User: The target is small ubiquitin-related modifier: MADEKPKEGVKTENNDHINLKVAGQEGSVVQFKIKSHTPLSKLLKAYCERQGMSMKQIRFQFDGQPINETDTPAQLEMEAEDTIGVFQQQTGGVY

The starting nanobody, numbered sequentially, is: ELQLVESGGGLVQAGGSLTVSCAASGFTLSIAEMGWSRQAPGKERELVAGILSADIEYYADTVKGRFTISRDNAKNTLYLQMNSLKPEDTAMYYCARLLPGVGRGARKLAYWGQGTQVTVSG

Expert: The structures and binding effects described here, however plausible, are computed rather than measured.

User: Tell me plainly whether Ala54Val/Asp55Ser helps or harms binding.

Expert: It harms predicted binding severely. In the starting binder's CDR2, Ala54 grazes target Thr38 and Lys42, and Asp55 grazes target Lys33 and Lys35. The candidate has no reliable pose, which such faint contacts hardly explain. The start remains the parent sequence.

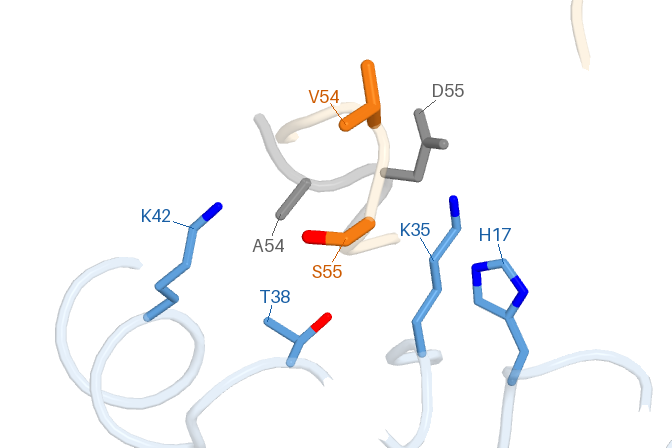
Ala54Val/Asp55Ser, with old side chains gray, new ones orange, and target His17, Lys35, Thr38 and Lys42 blue. In every panel, a dashed line is a polar contact in that particular model; only those that persist from model to model count as bonds in the text.

User: Would dropping Leu52Tyr/Tyr58Met/Ala106Pro mean missing a better binder?

Expert: Yes, it is predicted to bind better and becomes the parent sequence. Tyr52 rests against target Ala46, which leucine only brushed. Met58 keeps tyrosine's contacts with target Phe32 and Arg50 and adds Val30, while CDR3 position 106 still has no lasting contact. The pose shifts, and binder Asp55 gains hydrogen bonds to target Thr38 and the Lys35 backbone. No single mutation can be credited.

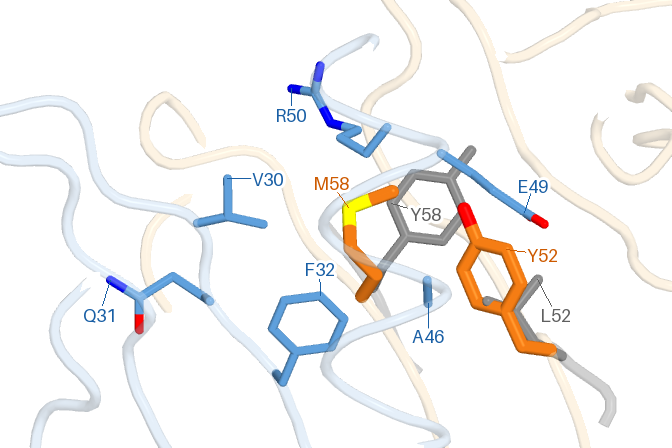
Leu52Tyr/Tyr58Met with target Val30, Phe32, Ala46 and Arg50.

User: Does binding get worse or better with Ala54Lys/Tyr59Asn?

Expert: Far worse, the model predicts, with no convincing placement. Binder Ala54 skims target His17 and Lys35, so a lysine there may be repelled. Binder Tyr59 pairs with the backbone of target Gln31 and leans on Lys33, packing that the smaller asparagine could lose.

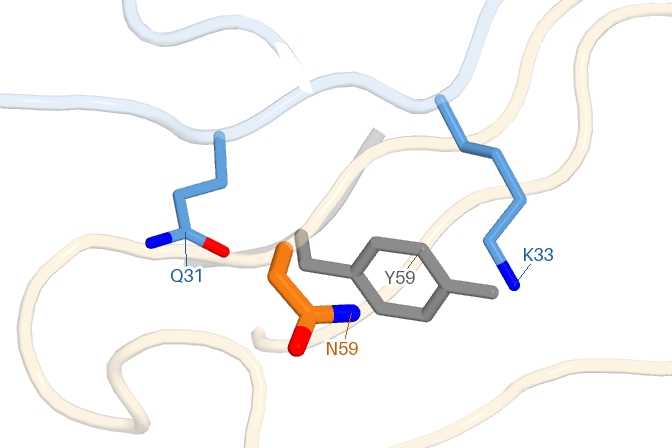
Tyr59Asn with target Gln31 and Lys33.

User: Would Asp55Leu/Met58Leu bind better or worse than the parent sequence?

Expert: Much worse in the prediction, which finds no dependable pose. Binder Asp55 forms a salt bridge with target Lys35 and a hydrogen bond to Thr38; a leucine side chain can make neither. Branched Leu58 may also fit target Val30, Phe32 and Arg50 less well than methionine.

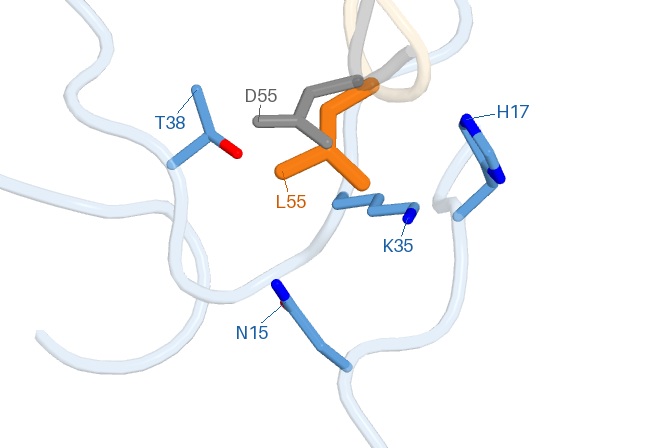
Asp55Leu overlaid on the parent pose, with target His17, Lys35 and Thr38.

User: Would you expect Tyr52Phe/Met58Ile to loosen the binder's hold?

Expert: Yes, the predicted hold loosens greatly, and the pose becomes uncertain. Position 52 keeps a ring for target Ala46 but loses its hydroxyl, while isoleucine puts a branch where methionine meets target Phe32. Hydrophobicity alone seems insufficient, though either mutation could be responsible.

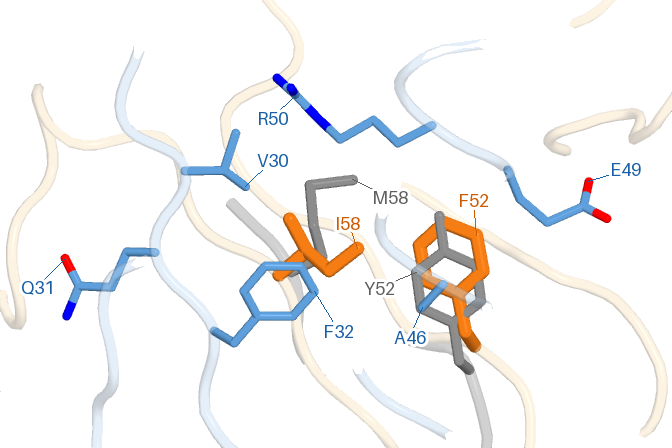
Tyr52Phe/Met58Ile with target Val30, Phe32, Ala46 and Arg50.

User: How should Asp55His/Met58Glu rank against the parent sequence?

Expert: Far below it in predicted binding, without a settled pose. Histidine removes the negative charge paired with target Lys35. Glutamate might suit target Arg50, but it also brings charge toward hydrophobic Val30 and Phe32, where shedding water would be costly.

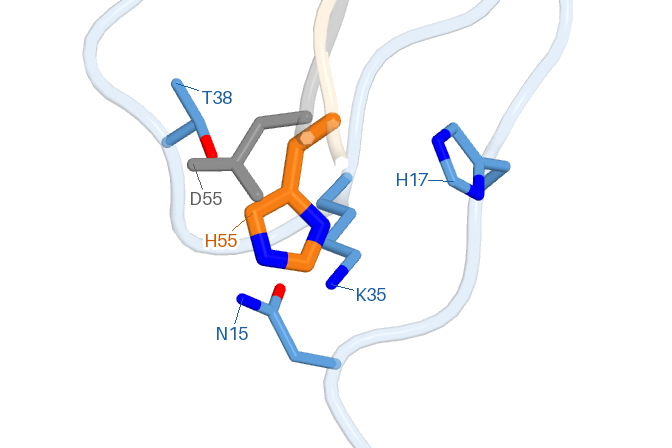
Asp55His overlaid on the parent pose, with target His17, Lys35 and Thr38.

User: Plainly, does Glu33Arg/Ala54Asp/Asp55Tyr help or harm?

Expert: It does great harm to modelled binding, leaving no trustworthy pose. Glu33, in CDR1, sits near target Glu49, so arginine could relieve repulsion. However, tyrosine forfeits the salt bridge to target Lys35, and an aspartate at neighbouring binder position 54 does not rescue this combination.

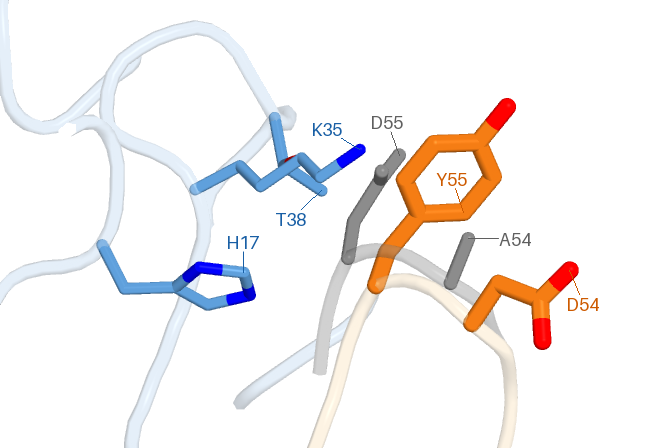
Ala54Asp/Asp55Tyr with target His17, Lys35 and Thr38.

User: I'm tempted to drop Tyr52Gln/Ile56Leu. Would I miss a better binder?

Expert: No, drop it; predicted binding declines sharply, and no clear pose emerges. Glutamine removes the ring lying against target Ala46. Leucine reshapes the side chain nestled among target Phe32, Ile34, Thr38 and Lys42. This candidate cannot separate the two effects.

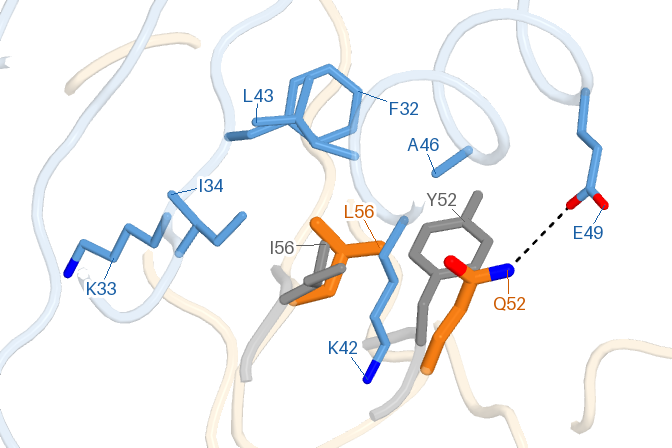
Tyr52Gln/Ile56Leu with target Phe32, Ile34, Lys42 and Ala46.

User: Can you tell me whether Met58Ile/Tyr59Asn makes binding worse or better?

Expert: Much worse, by prediction, with no reliable docking. Binder Met58 covers target Val30, Phe32 and Arg50, and binder Tyr59 lies against target Lys33, so adjacent packing sites change together. Both mutations appear in earlier losing candidates, but neither appears alone.

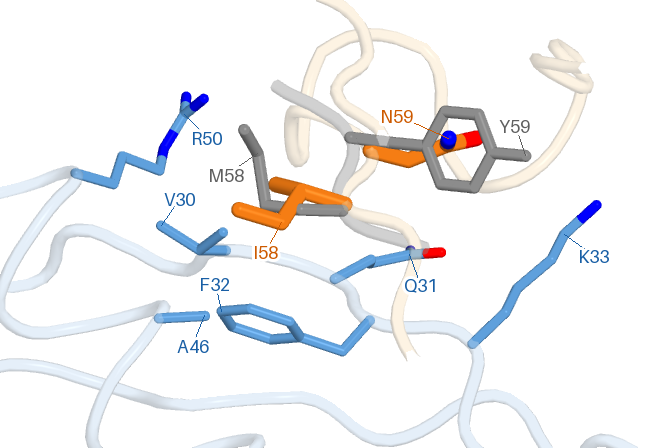
Met58Ile/Tyr59Asn with target Val30, Phe32, Lys33 and Arg50.

User: Would Glu33Asn/Asp55Trp/Pro100Asn bind better or worse than the parent sequence?

Expert: Far worse, as computed, and its placement is unresolved. Asn33 removes a like charge near target Glu49, and binder Pro100 has no stable contact to lose. Trading the binder's Asp55 for bulky, uncharged tryptophan beside target Lys35 and Thr38 is the likeliest cause.

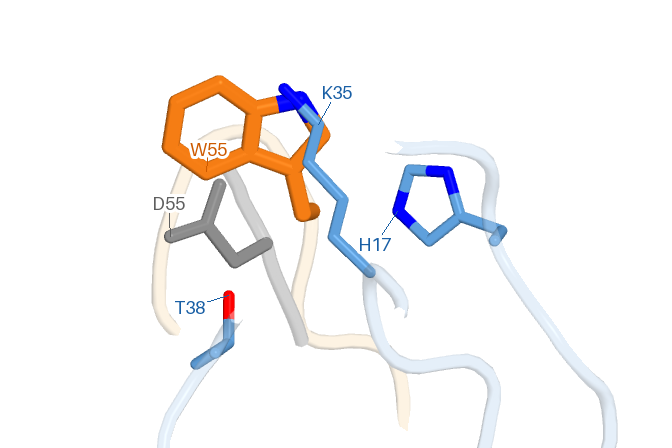
Asp55Trp overlaid on the parent pose, with target His17, Lys35 and Thr38.

User: Would you expect Tyr52His/Ala54Gln to loosen the hold?

Expert: Yes, drastically in the model, which cannot place this candidate securely. Histidine offers target Ala46 a smaller, more polar ring. Glutamine may crowd target His17 and Lys35, which the small alanine only just reaches.

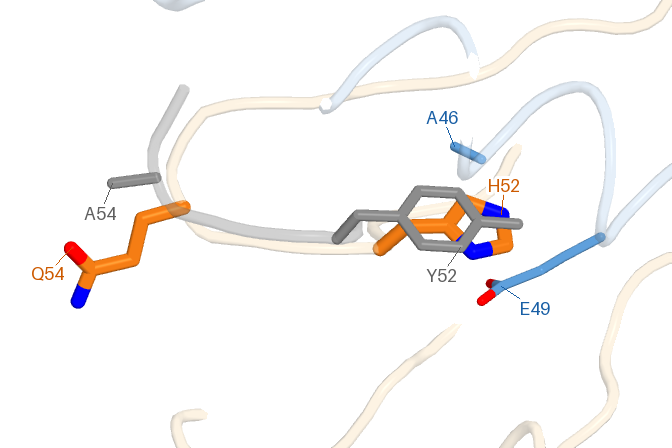
Tyr52His/Ala54Gln with target Ala46 and Glu49.

User: Where does Met58Gly/Gly101Lys rank against the parent sequence?

Expert: Far below it in the predictions, with no credible pose. Glycine deletes the side chain spanning target Val30, Phe32 and Arg50. Binder Gly101 lightly touches target Glu49, so lysine could add an attraction, but any such gain appears outweighed.

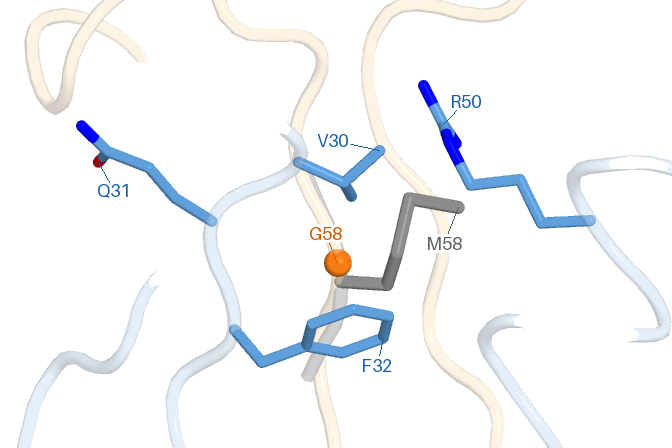
Met58Gly with target Val30, Phe32 and Arg50.

User: Tell me whether Tyr52Leu/Tyr59Leu/Pro106Gln helps or harms.

Expert: It harms predicted binding greatly, and the pose is left undefined. The binder loses the rings resting on target Ala46 and Lys33, whereas its Pro106 has no persistent contact. The starting design docks with Leu52, so that residue alone may not explain the loss.

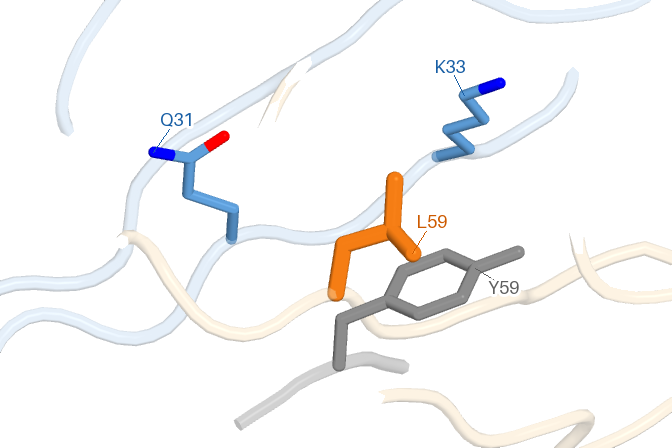
Tyr59Leu with target Gln31 and Lys33.

User: If I drop Leu99Ala/Pro100Glu from the panel, do I miss a better binder?

Expert: Yes, keep it; predicted binding improves, making it the parent sequence. Neither original CDR3 residue holds the target steadily, nor does Ala99, and Glu100 actually brings a like charge near target Glu49. Elsewhere, binder Lys64 now meets target Gln31, while approaching the similarly charged Lys21. These contacts don't clearly explain the gain.

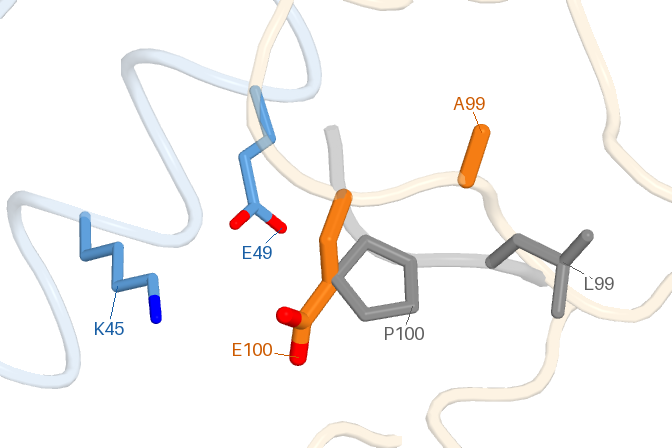
Leu99Ala/Pro100Glu with target Lys45 and Glu49.

User: Does binding get worse or better with Glu100Arg/Gly103Lys?

Expert: Far worse is the prediction, with no firm pose, although arginine might seem a natural partner for target Glu49. Binder Gly103 brushes target Gly52 and Met53, so lysine could crowd them or restrict the loop's shape. Neither mutation is isolated here.

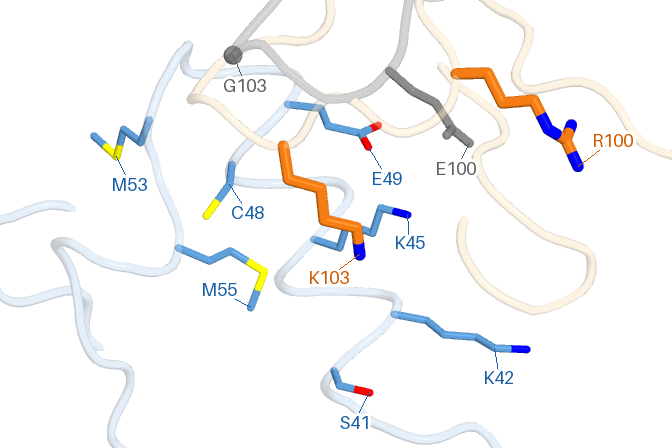
Glu100Arg/Gly103Lys overlaid on the parent pose, with target Lys45, Glu49 and Met53.

User: Would Ile56Leu/Arg107Asn bind better or worse than the parent sequence?

Expert: Better, as modelled, so it becomes the parent sequence. Leu56 keeps contact with target Ile34 and Lys42, exchanging Phe32 and Thr38 for hydrophobic Leu43. Binder position 107 has no consistent contact either way. Credit can't be divided, but leucine's acceptability here points to Tyr52Gln in the earlier Tyr52Gln/Ile56Leu loss, although the backgrounds differ.

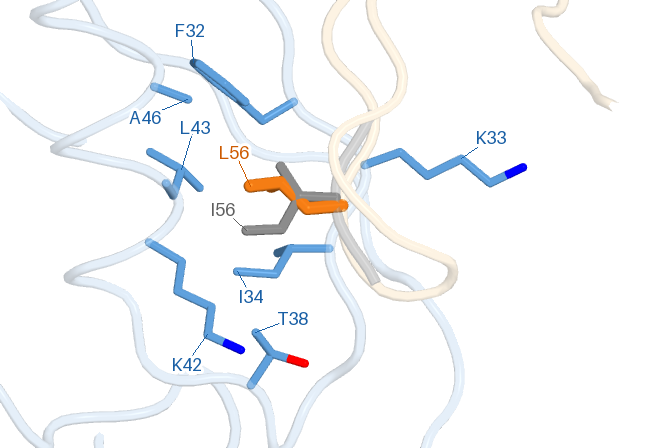
Ile56Leu with target Phe32, Ile34, Lys42 and Leu43.

User: Would you expect Ile31Asn/Lys108Gly to loosen the hold?

Expert: No, the predicted hold is about the same. Neither position, in CDR1 and CDR3 respectively, engages the target steadily before or after, which fits the neutral result. These mutations are not carried forward.

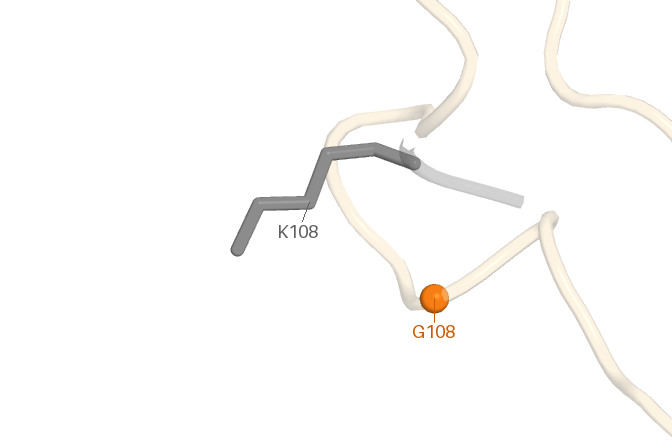
Lys108Gly, with the parent binder overlaid on the new pose and no target residue close enough to draw.

User: How should Glu33Asn/Met58Arg rank against the parent sequence?

Expert: Far below it in computed binding, with no dependable pose. Asn33 may ease repulsion from target Glu49, but arginine puts a positive charge where methionine contacts target Val30, Phe32 and Arg50. That probably suits neither the hydrophobic pair nor the like-charged Arg50.

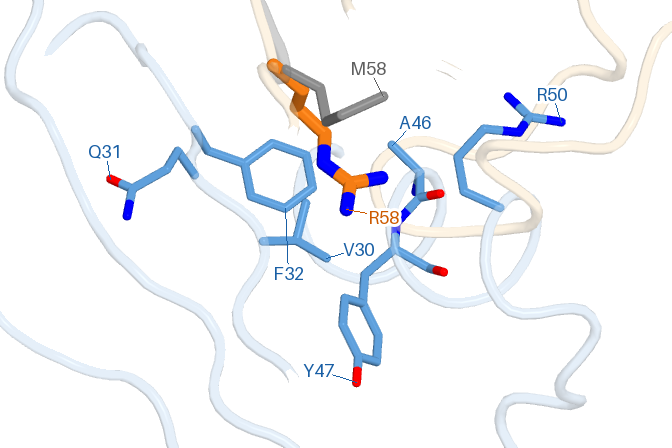
Met58Arg overlaid on the parent pose, with target Val30, Phe32 and Arg50.

User: Which design is best overall?

Expert: The one carrying Leu52Tyr/Ile56Leu/Tyr58Met/Leu99Ala/Pro100Glu/Ala106Pro/Arg107Asn. It is predicted to bind far better than the start, with a confidently modelled interface.

Its sequence is: ELQLVESGGGLVQAGGSLTVSCAASGFTLSIAEMGWSRQAPGKERELVAGIYSADLEMYADTVKGRFTISRDNAKNTLYLQMNSLKPEDTAMYYCARLAEGVGRGPNKLAYWGQGTQVTVSG

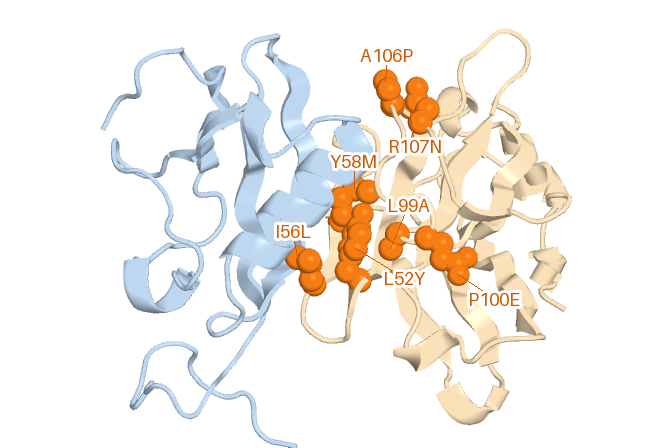
The final complex, with the target pale blue, the binder pale orange and side chains differing from the start as orange spheres.

User: What does this target want from a binder?

Expert: The predictions favor a CDR2 that runs along the target's strand, with binder Asp55, Glu57 and Tyr59 making backbone hydrogen bonds to target Lys35, Lys33 and Gln31, respectively. Framework Asp61 and Lys64 add contacts around target Gln31.

For side chains, they favor aspartate at 55 for target Lys35 and Thr38, an aliphatic residue at 56 for target Ile34 and Lys42, and flexible methionine at 58 for target Val30, Phe32 and Arg50. Tyrosines at 52 and 59 and a small alanine at 54 complete the preferred set.

They argue against replacing the binder's Asp55, enlarging its Ala54, or putting charge, branching or glycine at 58. CDR3 tolerates several changes, but no candidate adding positive charge near target Glu49 improves. Because every candidate combines mutations, these single-position preferences remain inferences.